Mutating an antibody Fv against a Streptomyces VOC family protein

The target is a VOC family protein from Streptomyces: MTILKTYARLWTDDLDHALPLLEQLTGEQPHLRLAFEKVGLAAIGDFLVIAGPAEERAKYGHASATVVVEDLDALQATLVAAEATITTPVTDGPTGRFLYARHADGAGVEYVEWNRQLVGRLIRA

The starting Fv, with heavy chain (HC) and light chain (LC) each numbered sequentially: VH: EVQLQQSGPELVKPGASVKISCKASGYNFLASSMNWMKQSPEKSLEWIGEIIPAIEIVTDNQKFKAKATLTVDKSSSTAYMQLKSLTSEDSAVYYCARSRLEYWGQGTSVTVSS VL: DIVLTQSPASLAVSLGQRATISCRASESLELRPGARFQWYQQKPGQPPKVLIYATSNLASGVPARFSGSGSGTDFSLNIHPVEEDDIAMYFCQQENETTNTFGGGTKLEIK

Nothing here comes from a binding measurement; all structures and effects are predicted.

1. The first step is HC I57K, in CDR-H2, where the isoleucine rests against R121 on a target helix. Predicted binding of this mutant is greatly diminished, and it finds no reliable placement on the target. Lysine probably brings positive charge too near the arginine, while giving up a branched hydrophobic contact. The starting design remains the reference.

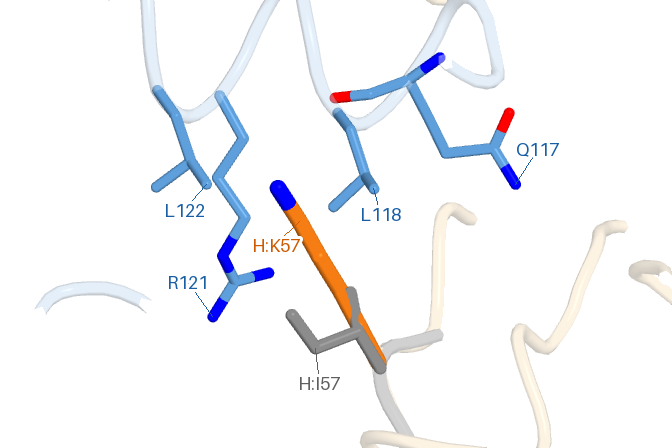
HC I57K overlaid on the reference pose near target Q117, L118, R121 and L122, with the old side chain gray, the new one orange and target residues blue. Only one of the repeated predictions is pictured each time, with dashes for its possible hydrogen bonds; the text follows the consensus of the predictions, so the two can differ.

2. Next is HC L30I+A54S+I57S with LC G34R. HC L30 grazes target F36, G93 and P94, HC A54 sits against target P94, and HC I57 meets target R121. The LC G34 backbone hydrogen-bonds to target E70. Against the target, this form is predicted to perform far worse than the reference, and is dropped. Its binding mode is uncertain. Making two nonpolar CDR-H2 contacts polar could be responsible, but the mutations cannot be separated.

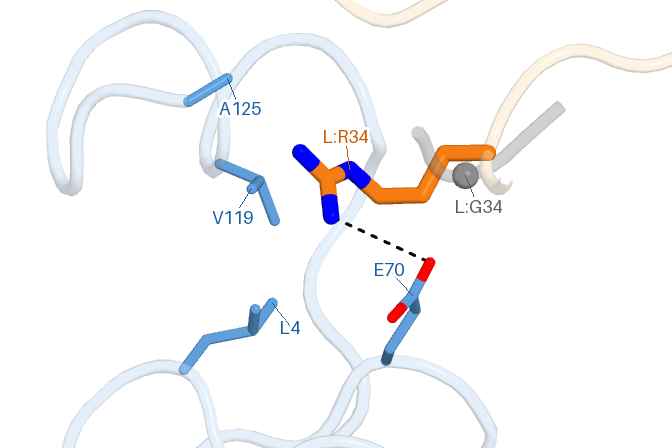
LC G34R with target L4, E70, V119 and A125.

3. This step combines HC N35Q+I52F+A54K+R100H. HC N35 has no lasting contact, HC I52 lies against target N115 and L118, and HC A54 meets target P94. In CDR-H3, R100 forms a salt bridge with target D92. Our model suggests that the set severely hinders recognition, so the reference stays. No dependable complex emerges. Mostly neutral histidine is a poor salt-bridge partner, and the larger CDR-H2 side chains may also crowd the interface.

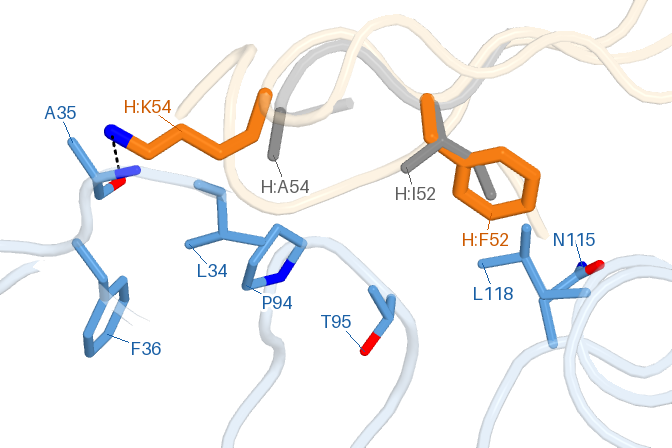
HC I52F+A54K with target L34, A35, F36, P94, T95, N115 and L118.

4. Now take HC L30V+E50R+I52Y with LC N96E. HC I52 contacts target N115 and L118. The rest touch only lightly: HC L30 near target P94, HC E50 at target Q117 and LC N96 at target R116. These mutations weaken predicted binding sharply and are discarded. The pose is unresolved, leaving two guesses: an aromatic ring may not fit at HC 52, or the new arginine may be unwelcome beside an arginine-rich target helix.

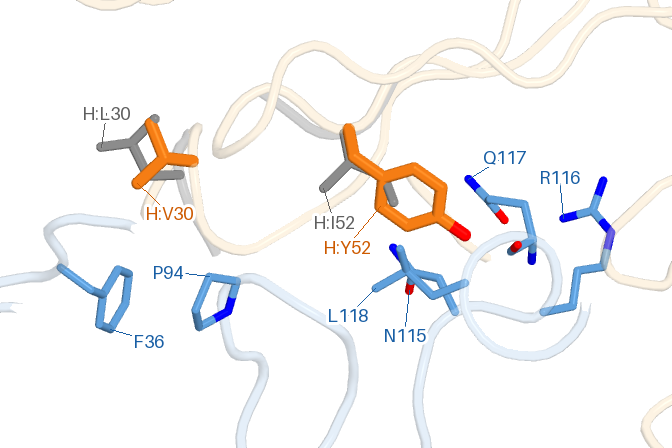
HC I52Y+L30V overlaid on the reference pose, with target F36, P94, N115, R116, Q117 and L118.

5. HC V58Q alters a CDR-H2 residue that just brushes target R121. The variant is expected to show binding on par with the reference, which stays. Q58 gains a hydrogen bond to R121, but through its backbone, so the side chain itself probably matters little.

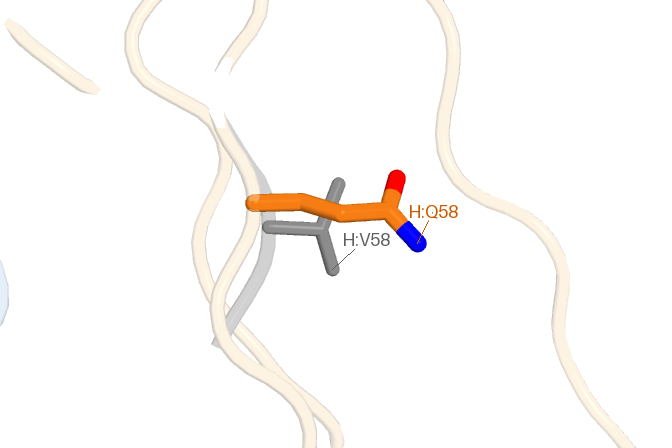
HC V58Q, with no target residue near enough to draw.

6. HC R100E reverses the charge of an arginine that pairs with target D92 while lying against the like-charged target R97. Carrying it, the binder forms a modelled interaction far weaker than that of the reference, so arginine stays. E100 only skims target R116. The neighboring salt bridge from HC R98 to target D92 also disappears, as does the hydrogen bond from LC G34 to target E70. Satisfying D92 apparently matters more than relieving repulsion from R97.

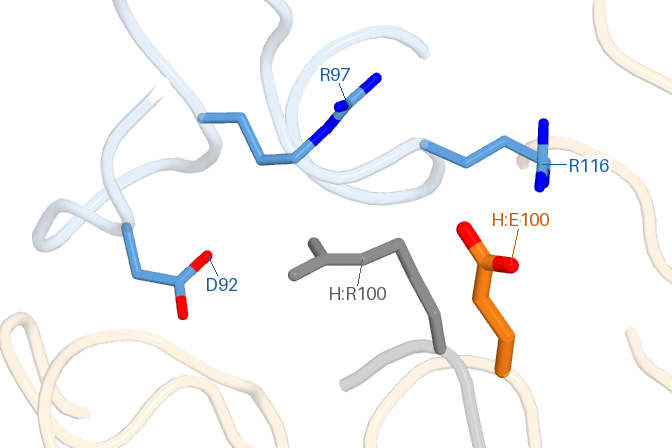
HC R100E with target D92, R97 and R116.

7. Here HC I57V joins LC G34I. The old isoleucine leans on target R121, and the CDR-L1 glycine hydrogen-bonds to target E70. Predicted binding of the double mutant is preserved, and the reference is unchanged. HC V57 still reaches R121, suggesting that a smaller branched hydrophobe suffices. LC I34 trades the hydrogen bond for contact with target E70, R116 and V119, while LC E97 loses touch with R116. Gains and losses may cancel.

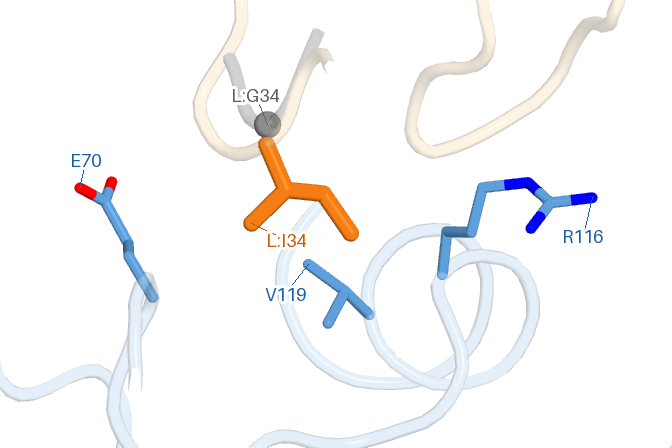
LC G34I with target E70, R116 and V119.

8. HC L30I now comes alone, at the CDR-H1 position that grazes target F36, G93 and P94. This form is predicted to perform on a par with the reference and is not adopted. Isoleucine keeps those faint contacts and also brushes target A35. The position looks peripheral, which points to the other mutations as the cause of the loss in step 2.

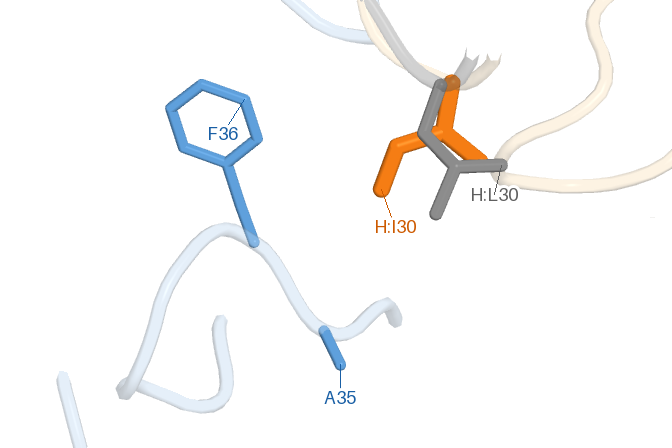
HC L30I with target A35 and F36.

9. LC T98K changes a CDR-L3 threonine that has no persistent contact with the target. Our model suggests that it enhances recognition, and it becomes the reference. The lysine makes only glancing contact with target Q117, too little to explain the gain. An indirect effect on the loop is possible.

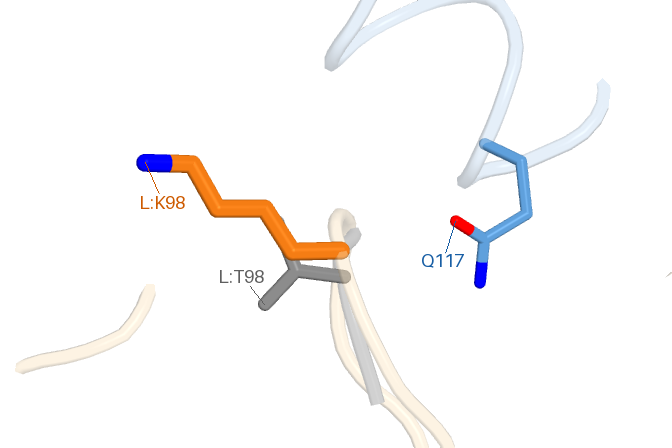
LC T98K with target Q117.

10. HC R100D is paired with LC G34W. HC R100 holds its salt bridge to target D92, and the LC G34 backbone now hydrogen-bonds to both target E70 and R116. The pair greatly weakens predicted binding and is set aside. The model cannot place this variant with confidence. An acid facing D92 could account for that, as in step 6, so the effect of tryptophan remains unknown.

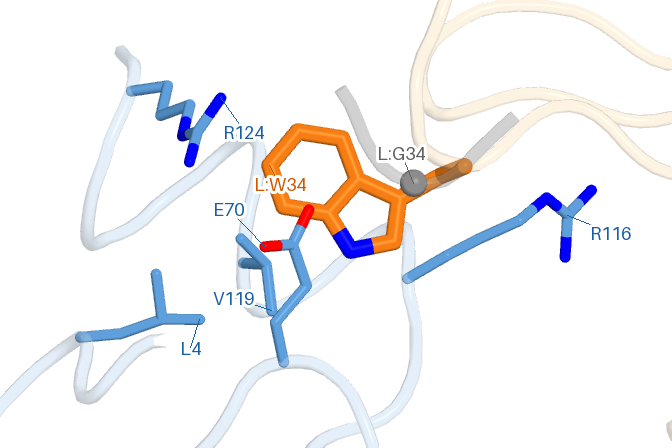
LC G34W with target L4, E70, R116, V119 and R124.

11. Next comes HC I55L with LC G34N. HC I55, in CDR-H2, nestles among target L32, L34 and L118, where a strand meets the helix. LC G34 has its backbone bonds to target E70 and R116. The variant is predicted to show stronger binding than the reference, and both mutations carry forward. HC L55 contacts the same leucines, perhaps fitting better with its branch farther from the backbone. LC N34 keeps the bond to R116 and lies against both R116 and E70. Either mutation could supply the gain.

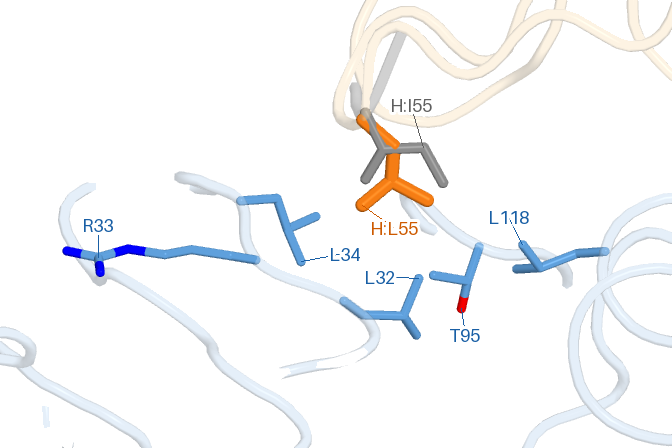
HC I55L with target L32, R33, L34, T95 and L118.

12. This step is HC N28R with LC R36A+E95Q+E97H. HC N28 skims target F36, while LC R36 and E95 both lie against target R116. LC E97 spans target R116, V119 and G120 and forms a salt bridge with target R124, though it sits near the like-charged target E70. With these mutations, the modelled interaction is weaker than that of the reference, which stays. HC R28 gains a salt bridge to target E37 and a hydrogen bond to the target D92 backbone, and LC Q95 still meets R116. However, LC A36 loses contact, LC H97 retains only G120 and R124 without the salt bridge, and LC N96 loses a backbone bond to target Q117. The LC losses seem to outweigh the HC gains.

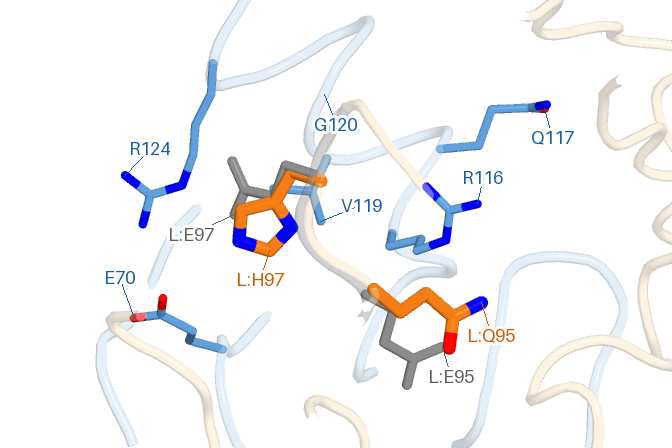
LC E97H+E95Q with target E70, R116, Q117, V119, G120 and R124.

13. Now HC A31N comes with LC P33D+N34G+E97Y. HC A31 rests on target D92 and G93, and LC P33 on target R124. LC N34 contacts target E70 and R116, and LC E97 pairs with target R124 close to E70. Predicted binding of this mutant is enhanced, making it the reference, with glycine back at LC 34. HC N31 keeps the alanine's contacts, LC D33 makes no lasting ones, and LC G34 retains the backbone bond to R116. LC Y97 gives up the salt bridge but lies along target R116, V119 and R124 and hydrogen-bonds to E70. Replacing an acid–acid repulsion with a hydrogen bond is a plausible benefit, though tyrosine is not tested alone.

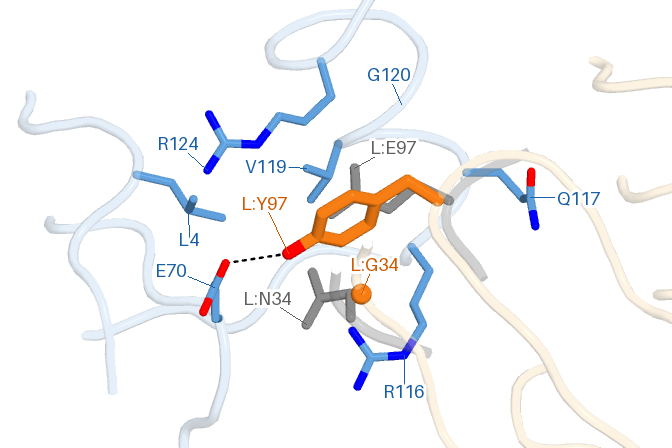
LC E97Y+N34G with target L4, E70, R116, Q117, V119, G120 and R124.

14. LC E95D+Y97I changes two CDR-L3 residues. E95 touches target R116, while Y97 covers target R116, V119 and R124 and bonds to target E70. This form is predicted to perform far worse than the reference and is dropped. LC D95 gains a salt bridge and a backbone hydrogen bond to R116, but LC I97 reaches only V119 and R124. LC G34 also loses its bond to R116, and HC W47 its contact with target Q117. Apparently a new salt bridge cannot offset a poorer fit along the helix, although either mutation might cause that.

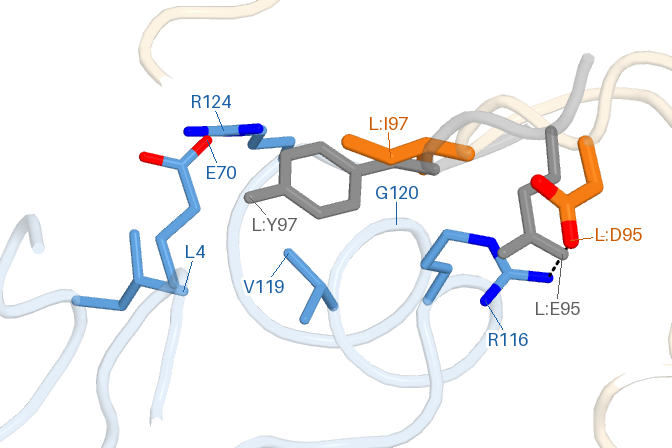
LC Y97I+E95D with target L4, E70, R116, V119, G120 and R124.

15. HC P53I replaces a CDR-H2 proline that has no regular contact with the target. Our model suggests that it enhances recognition, and it joins the reference. Isoleucine makes no regular contact either, so contacts do not explain the result. Removing proline's backbone constraint may let the neighboring HC I52, A54 and L55 settle better.

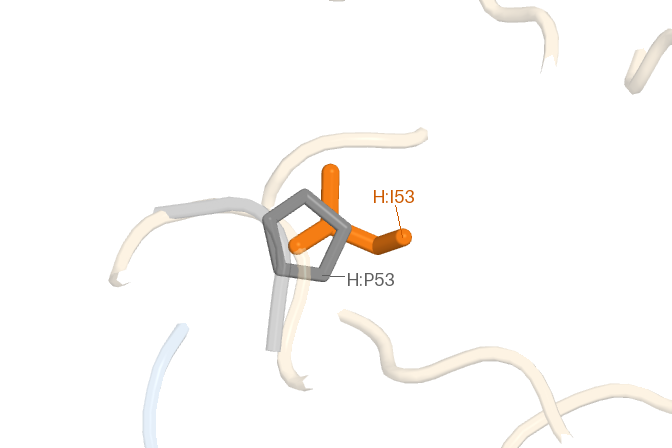
HC P53I, with no target residue near enough to draw.

16. Here the mutations are HC L30N+I52Q+I57N with LC N100G. HC I52 lies against target N115 and L118, and HC I57 against target R121. HC L30 just reaches target P94, and LC N100 brushes target Q117. The set drastically weakens predicted binding and is not kept. No trustworthy pose is found. Swapping both isoleucines for polar amides probably strips the nonpolar surface that CDR-H2 presents to the helix, though neither swap is isolated.

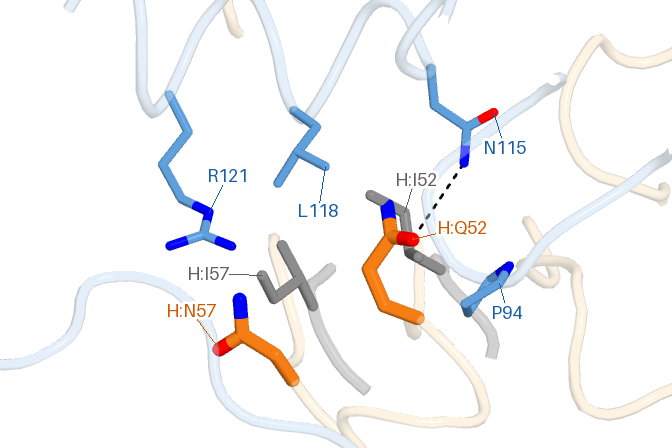
HC I52Q+I57N with target P94, N115, L118 and R121.

17. HC R100E is combined with LC G34D. The arginine pairs with target D92 beside target R97, and the glycine backbone bonds to target R116. The variant is expected to show far weaker binding than the reference, which stands. Its position on the target is uncertain. R100E alone is very costly in step 6, so little can be inferred about the aspartate.

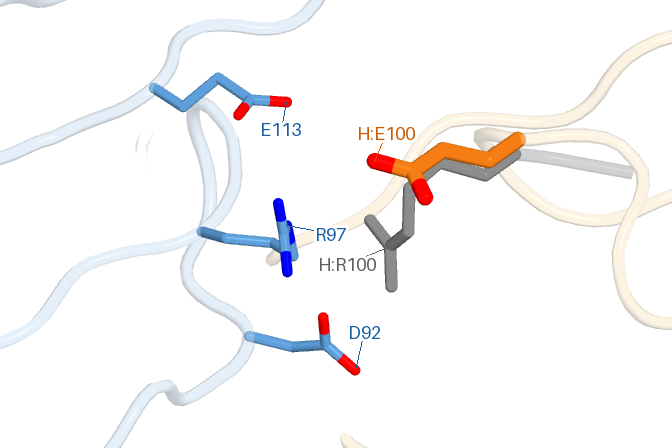
HC R100E overlaid on the reference pose, with target D92, R97 and E113.

The best design overall is the one from step 15, carrying HC A31N+P53I+I55L and LC P33D+E97Y+T98K. Its interface is modelled with confidence, and its predicted binding is far better than that of the starting design.

Final sequence: VH: EVQLQQSGPELVKPGASVKISCKASGYNFLNSSMNWMKQSPEKSLEWIGEIIIALEIVTDNQKFKAKATLTVDKSSSTAYMQLKSLTSEDSAVYYCARSRLEYWGQGTSVTVSS VL: DIVLTQSPASLAVSLGQRATISCRASESLELRDGARFQWYQQKPGQPPKVLIYATSNLASGVPARFSGSGSGTDFSLNIHPVEEDDIAMYFCQQENYKTNTFGGGTKLEIK

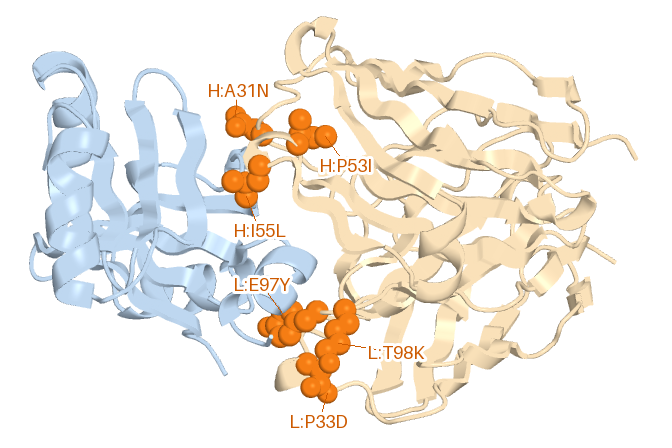
The whole final complex, with the target pale blue, the binder pale orange and side chains that differ from the start as orange spheres.

So what does this target want? The predictions favor a hydrophobic CDR-H2: isoleucine at HC 52 against target N115 and L118, leucine at HC 55 among target L32, L34 and L118, and isoleucine or valine at HC 57 against target R121. Small A54 on target P94 completes that face. They also favor positive charge at target D92, supplied by HC R98 and R100.

On the LC, the favored design covers the target helix around R116 and V119 with Y97, supported by E95 and by backbone hydrogen bonds from G34 and N96. LC R36 forms salt bridges with target D71 and E113. The evidence for tyrosine comes only from combinations, and LC 34 also accepts asparagine or isoleucine. HC I53 and LC K98 each improve the prediction with little or no direct contact.

The clearest things to avoid are an acid at HC 100 and lysine at HC 57. Aromatic or polar residues at HC 52, and polar ones at HC 54 or 57, look risky but appear only in combinations. Finally, the predictions favor preserving the fit along the helix over adding a salt bridge at its expense.